Mutating a minibinder against fibroblast growth factor 1

The target is fibroblast growth factor 1: MAEGETTTFTALTEKFNLPLGNYKKPKLLYCSNGGYFLRILPDGTVDGTKDRSDQHIQLQLCAESIGEVYIKSTETGQFLAMDTDGLLYGSQTPNEECLFLERLEENHYNTYISKKHAEKHWFVGLKKNGRSKLGPRTHFGQKAILFLPLPVSSD

The starting binder is: GLLSYVIKQLQILAKLPKGGKLWNIIFYHLFFENDEFVEAIKMLVKEVKDKKEFKEFLKSNMPGISDENIDRLYKLGKQAIKISDFLKNQ

Predicted starting complex, target first:
Amino acid sequence: MAEGETTTFTALTEKFNLPLGNYKKPKLLYCSNGGYFLRILPDGTVDGTKDRSDQHIQLQLCAESIGEVYIKSTETGQFLAMDTDGLLYGSQTPNEECLFLERLEENHYNTYISKKHAEKHWFVGLKKNGRSKLGPRTHFGQKAILFLPLPVSSD
Amino acid sequence: GLLSYVIKQLQILAKLPKGGKLWNIIFYHLFFENDEFVEAIKMLVKEVKDKKEFKEFLKSNMPGISDENIDRLYKLGKQAIKISDFLKNQ
């Protein structure tokens, strides 16, 4: 899926001479609840850290379509995923649990809902202590689910 | 200037294959992830009085752009302002 998108996208950028340089630049996903950057650890654990220099907080958002993204660690290549219990984890391969619905909210933060569990409204979220919040415990209105996509460098 | 740049980028979108998943992927990466375009949209949002004026400006200068995509661009501009303010305060 992401592989096929990349090949077609590259061909179109060349065909139309688009100025798309580094359009898939990595981001930091800053959670307003406690001020943590979303992190995908090498063992697949998902949490948050305040350490801006951490290597596992640099994430590439790859569109499957507008409003639908994969969230990939640039360091390990893992994809953010949510399992059937609503637990966030890092997946080494993209699968249906790795797709998220990205929304720009009225407060100008983003929210991410598991596409596989969209009818349940299970959000990506971080607790005030920096641990991931289970999807069933998330709901609209919480600070835990609000993310600001920051540039990796502050140029 | 700013208007000319925005119009030029939207003309690129008009040349792409219409509709579907591929169009949406290109729209996302061409505009939402393009720093120059995001900056231009941010500045336009700052200059207009409200979303109505933003919509009127885009429709007057770029016939054929959908209301849905205008709404997305307005939200992108608002978020770009928020990110700028956040980075200033560190």

Every structure and outcome here reflects a computed view of the interface, not a laboratory measurement.

The first variant, p.Phe32His, leaves computed binding about level and is set aside. In binder helix 2, Phe32 only grazes target Leu104, and histidine likewise only grazes target Lys27, so one marginal contact seems to replace another.

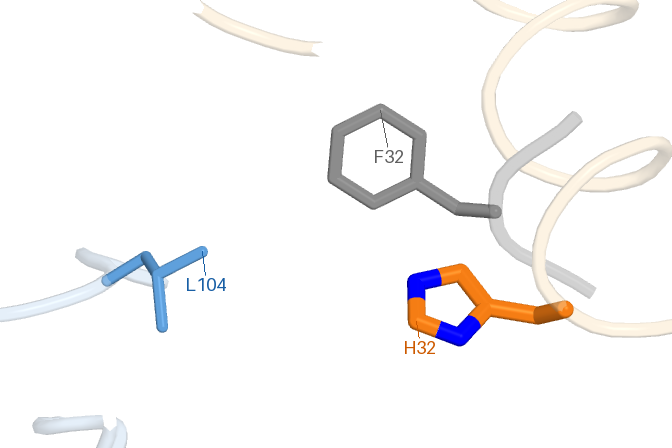
The p.Phe32His site near target Leu104, with the old side chain gray, the new one orange and the target blue. Throughout, dashed lines are the polar contacts of just the one model drawn; only those that persist from model to model count as bonds in the text.

The pair p.Lys18Gln + p.Phe32Arg is expected to enhance affinity and gives the new working design. Binder Arg32 forms a salt bridge with target Glu102, while loop position 18 has no stable target contact before or after. The charge pairing is a plausible cause, though neither mutation is tested alone.

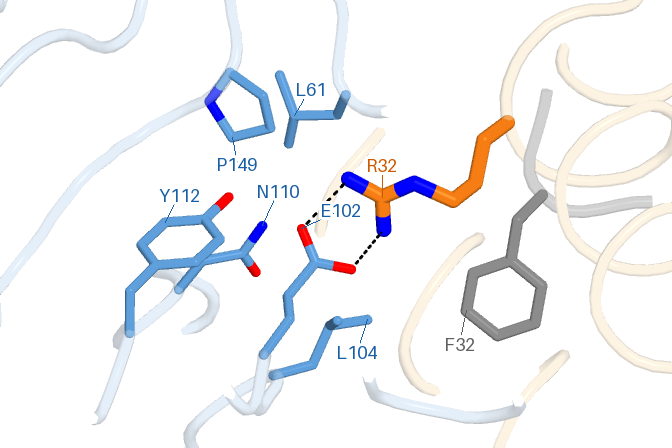
The p.Phe32Arg site with target Leu61, Glu102 and Leu104.

With p.Asn34His + p.Phe86Tyr, the modelled interaction gets weaker. The binder's new loop histidine settles against target Pro19, Leu20 and Gly21, where asparagine made only glancing contact. In helix 5, Tyr86 keeps target Tyr30 and Leu150 but loses Leu148, perhaps because its hydroxyl suits this hydrophobic patch poorly.

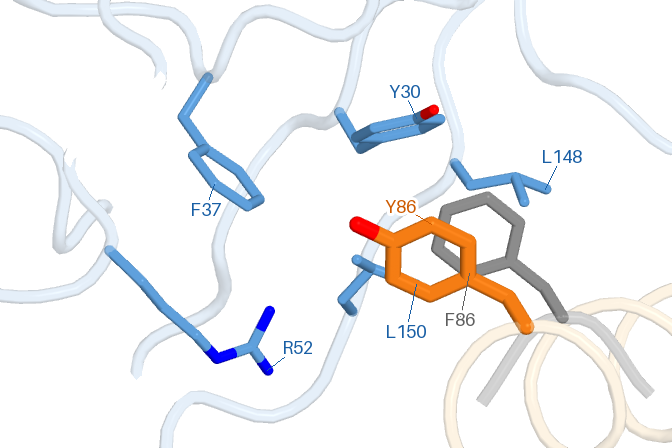
The p.Phe86Tyr site with target Tyr30, Leu148 and Leu150.

Computed binding goes down sharply with p.Asn24Lys + p.His29Leu. In the working design's helix 2, Asn24 rests on target Ile66, and His29 on target Phe9 and Tyr23. The variant cannot be placed reliably, so there are no new contacts to show which mutation does the harm.

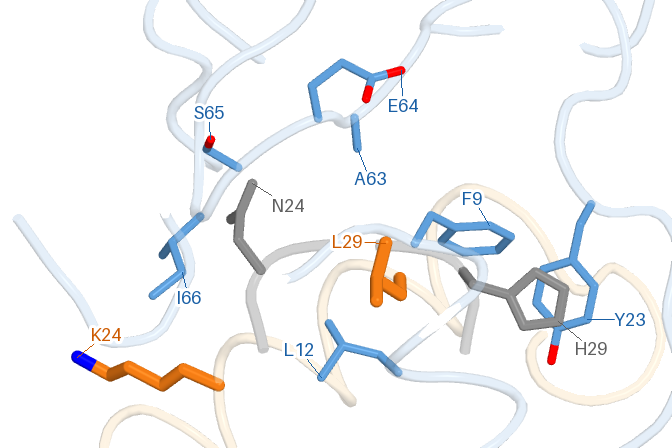
The p.Asn24Lys + p.His29Leu sites with target Phe9, Tyr23 and Ile66.

Next, p.Lys21Asn + p.Glu33Asp is expected to reduce affinity greatly, and the binder's placement becomes uncertain. In helix 2, Lys21 has no steady partner at this stage, but Glu33 touches target Asn22 and hydrogen-bonds to the backbone of target Lys25. Aspartate keeps the charge but, being a carbon shorter, may not reach.

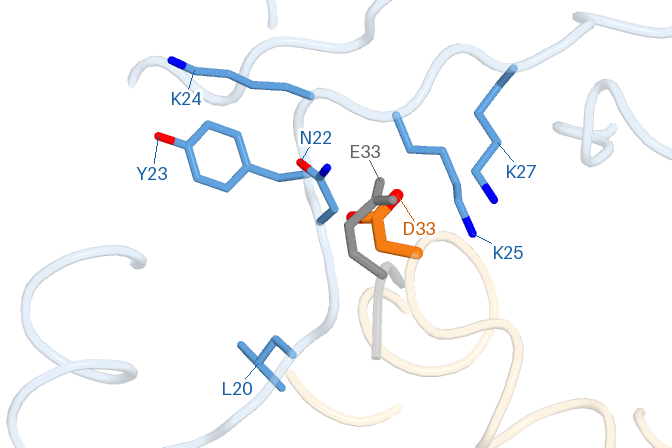
The p.Glu33Asp site with target Asn22, Lys24 and Lys25.

The modelled interaction weakens with p.Ile25Trp + p.Lys75Phe. Binder Trp25 meets target Phe9 more fully than isoleucine does, but its helix 2 neighbours suffer: His29 leaves Phe9, and Tyr28 loses its hydrogen bond to target Glu102. In helix 5, Phe75 keeps target Leu104 and adds His108, but forfeits lysine's salt bridge to Glu106. The extra bulk apparently fails to repay these losses.

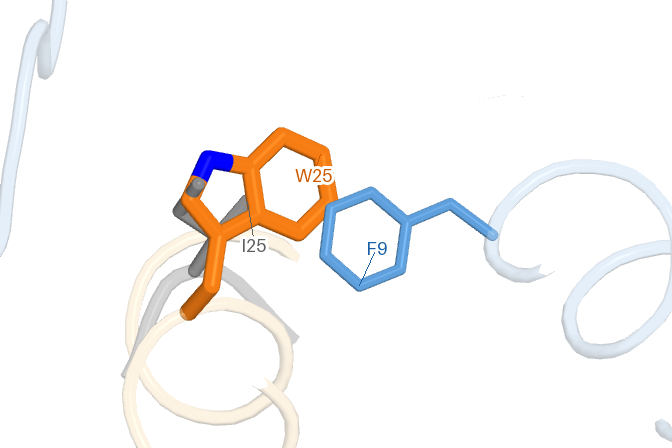
The p.Ile25Trp site with target Phe9, the old binder overlaid on the new pose.

Computed binding hardly moves with p.Leu76Ile, which is not kept. Both side chains merely brush target Leu104 from helix 5, consistent with a mild swap at a peripheral position.

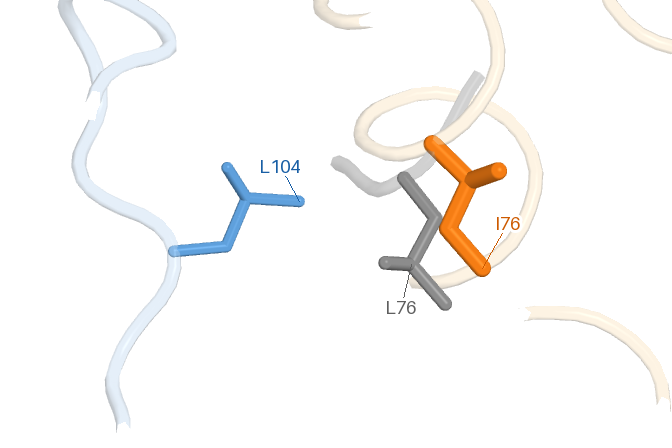
The p.Leu76Ile site with target Leu104.

For p.Tyr5Val + p.Gln79Asp, the modelled interaction gets much weaker, and no dependable pose emerges. Binder Tyr5, in helix 1, only skims target Pro19. Binder Gln79, in helix 5, nestles among target Leu104, His108 and Pro149, hydrogen-bonding to Asn110 and the His108 backbone. A shorter, charged aspartate lacks the amide donor, making it the likelier culprit.

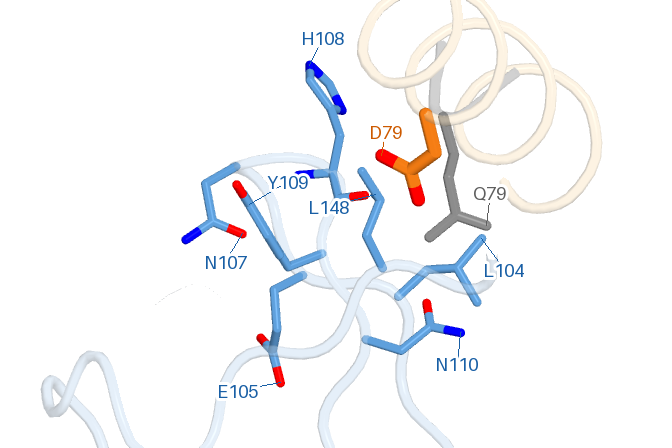
The p.Gln79Asp site with target Leu104, His108 and Asn110, the variant overlaid on the earlier pose.

The combination p.Leu76Glu + p.Lys78Asp is expected to reduce affinity. Both helix 5 positions still meet the target, Glu76 at Leu104 and Asp78 at His108, while binder Arg72 loses target Ile66. Setting a carboxylate against leucine may be costly, since it must shed water without gaining a charged partner.

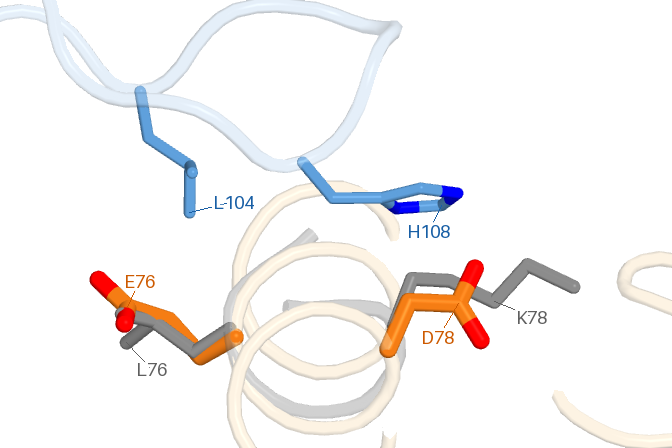
The p.Leu76Glu + p.Lys78Asp sites with target Leu104 and His108.

With p.Tyr28Asn + p.Phe86Leu, computed binding drops steeply and the binder finds no convincing placement. In the working design, Tyr28 lies on target Ala63 and hydrogen-bonds to Glu102, while Phe86 covers target Tyr30, Leu148 and Leu150. Removing both rings probably loosens helices 2 and 5 together.

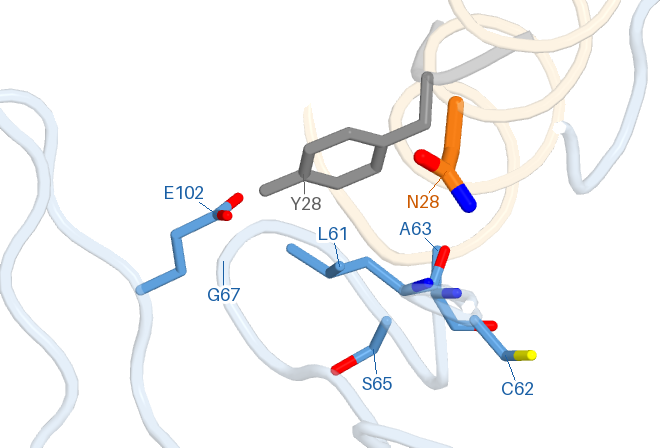
The p.Tyr28Asn site with target Ala63 and Glu102, the variant overlaid on the earlier pose.

With p.Arg32Gln + p.Lys78Gly, computed binding goes up, and both mutations join the working design. Binder Gln32 gives up the salt bridge to target Glu102, and Gly78 loses most contact with target His108. However, the binder shifts, and its Tyr28 now presses against target Leu61, Val69 and Glu102. Better seating of that ring may outweigh the losses.

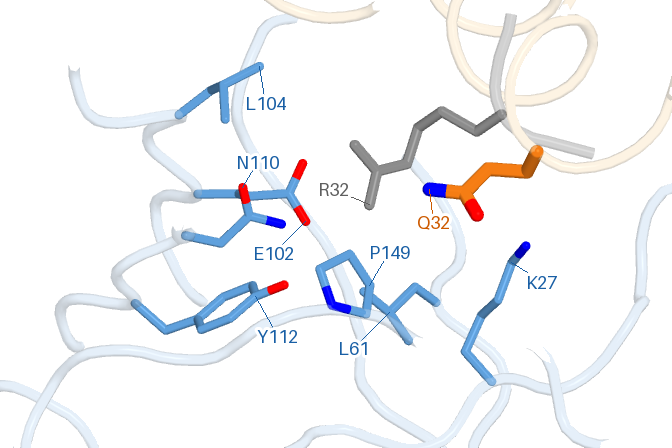
The p.Arg32Gln site with target Lys27, Leu61 and Glu102.

The variant p.Glu33Trp + p.Phe86Ala makes the modelled interaction far weaker. Binder Trp33 leans on target Tyr23, replacing glutamate's contacts with target Lys24 and Lys25, including the backbone hydrogen bond. Binder Ala86 scarcely reaches target Leu148 and abandons Tyr30 and Leu150. Either loss could be serious.

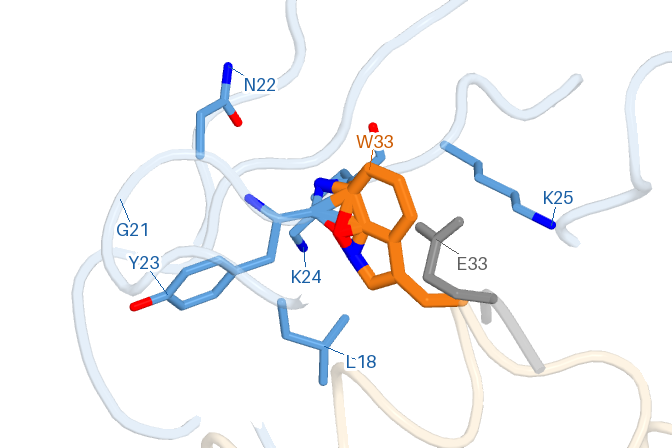
The p.Glu33Trp site with target Tyr23, Lys24 and Lys25.

On its own, p.Leu73Phe is expected to reduce affinity. Neither side chain at this helix 5 position steadily touches the target, yet binder Lys21 loses its salt bridge to target Glu64, and binder Tyr28 leaves target Leu61 and Val69. The larger ring may act indirectly, by disturbing the binder's own packing.

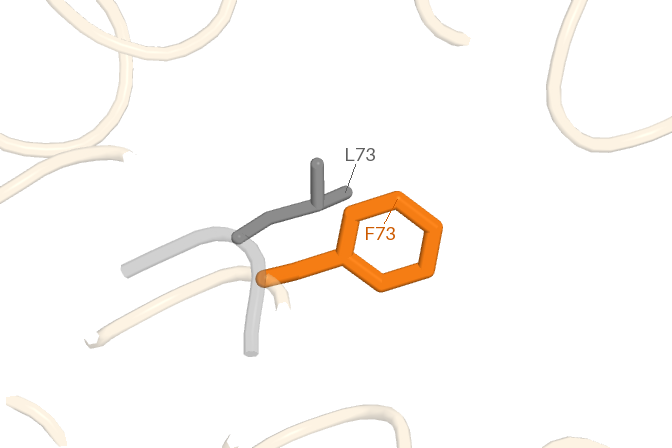
The p.Leu73Phe site, with no target residue close enough to draw.

Computed binding goes down with p.Lys21Arg + p.His29Val. Binder Arg21 keeps a salt bridge to target Glu5 but drops lysine's links to Glu64. Binder Val29 still touches target Phe9, but its side chain cannot make histidine's hydrogen bond to the target Ala63 backbone. Helix 2 thus seems to lose its polar hold on this strand.

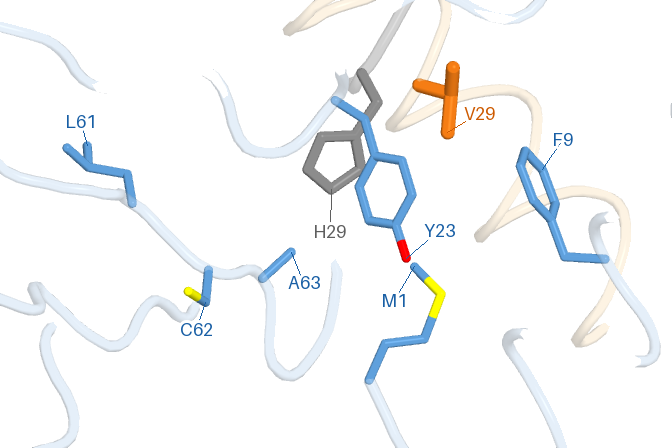
The p.His29Val site with target Phe9, Tyr23 and Ala63.

The reversion p.Gly78Lys leaves predicted affinity essentially unchanged, so glycine stays. Lysine regains contact with target His108, while binder Lys75 loses its salt bridge to target Glu106. Since either residue serves at position 78, the earlier gain probably comes from p.Arg32Gln.

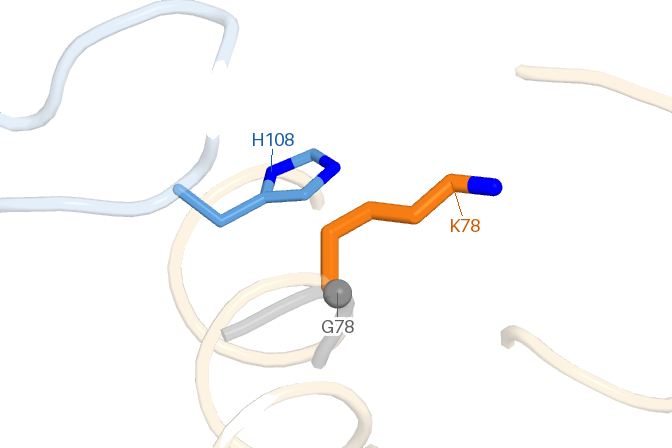
The p.Gly78Lys site with target His108.

Together, p.Leu16Tyr + p.Phe86Gln are expected to reduce affinity severely. Binder loop residue 16 moves from target Phe16 to Leu12. Binder Gln86 retains phenylalanine's partners and even hydrogen-bonds to target Tyr30, but the pose shifts, breaking the bridge from binder Lys21 to target Glu64 and bringing binder Asp71 near target Glu106. Like charges, and a polar amide on a hydrophobic patch, could both contribute.

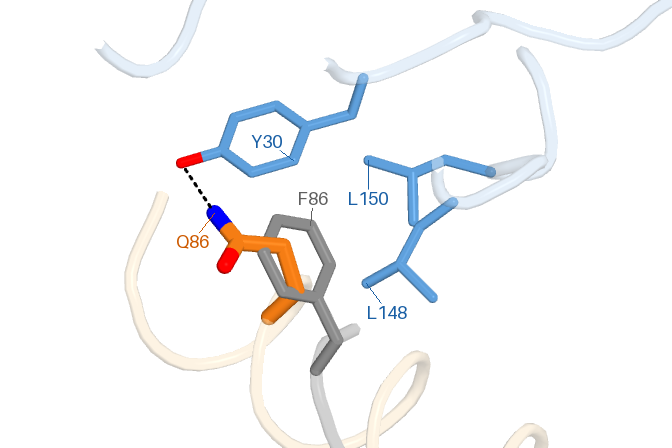
The p.Phe86Gln site with target Tyr30, Leu148 and Leu150.

The modelled interaction gets stronger with p.Ile65Leu, which enters the working design. This loop position has no lasting target contact in either form. Binder Ile25 gains contact with target Ala63, but the contacts do not otherwise explain the result.

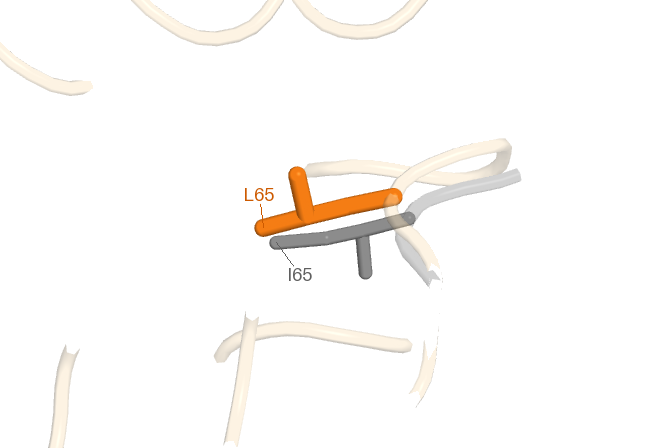
The p.Ile65Leu site, with no target residue close enough to draw.

For p.Leu22Gln + p.Asn24His, computed binding falls. In helix 2, His24 keeps asparagine's contact with target Ile66, but Gln22 loses leucine's hold on target Leu12, and binder Ile25 leaves target Phe9. Reduced hydrophobic packing is a reasonable explanation.

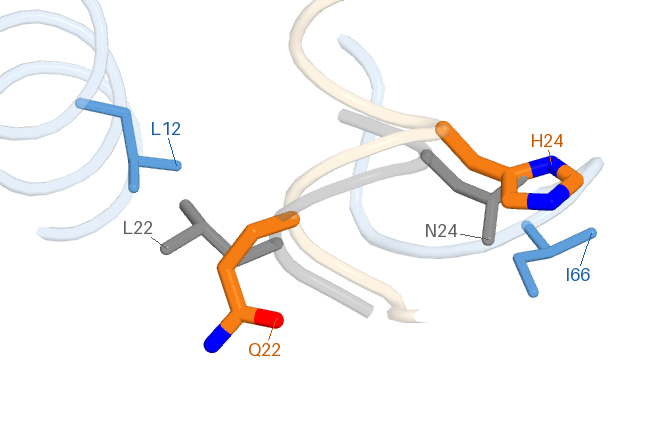
The p.Leu22Gln + p.Asn24His sites with target Leu12 and Ile66.

The best design carries p.Lys18Gln + p.Phe32Gln + p.Ile65Leu + p.Lys78Gly. Its interface is confidently modelled, and its predicted binding is far stronger than the starting binder's.

Its sequence is: GLLSYVIKQLQILAKLPQGGKLWNIIFYHLFQENDEFVEAIKMLVKEVKDKKEFKEFLKSNMPGLSDENIDRLYKLGGQAIKISDFLKNQ

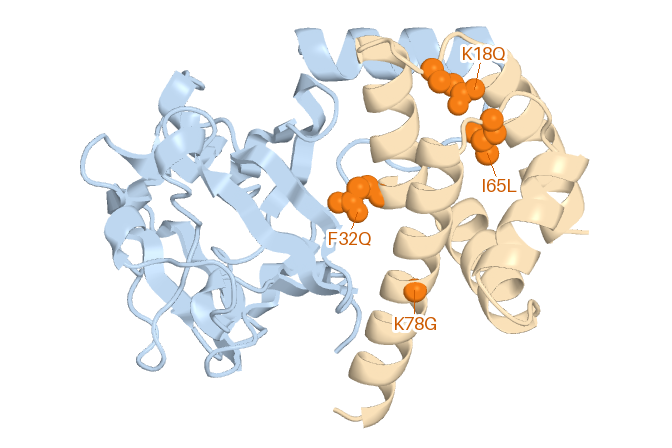
The whole final complex, with the target pale blue, the binder pale orange and side chains that differ from the start as orange spheres.

The predictions favor a binder that holds this target with helices 2 and 5. On helix 2, they favor tyrosine at 28, packed against target Leu61 and Val69 and hydrogen-bonded to Glu102, with histidine at 29 and glutamate at 33 reaching the target backbone at Ala63 and Lys25, respectively. Lysine at 21 pairs with target Glu64, and aliphatic side chains at 22, 25 and 26 cover the patch around target Phe9 and Leu12. On helix 5, they favor lysine at 75 beside target Glu106, glutamine at 79 for hydrogen bonds to target His108 and Asn110, and phenylalanine at 86 over target Tyr30, Leu148 and Leu150. These preferences are inferred from contacts and paired mutations, so individual contributions remain uncertain.

The predictions disfavor replacing those anchors, adding acids at binder positions 76 and 78 together, or putting phenylalanine at 73. Computed gains come with changes around the anchors, such as neutral glutamine at 32 and leucine at 65, which may help the existing interface settle into place.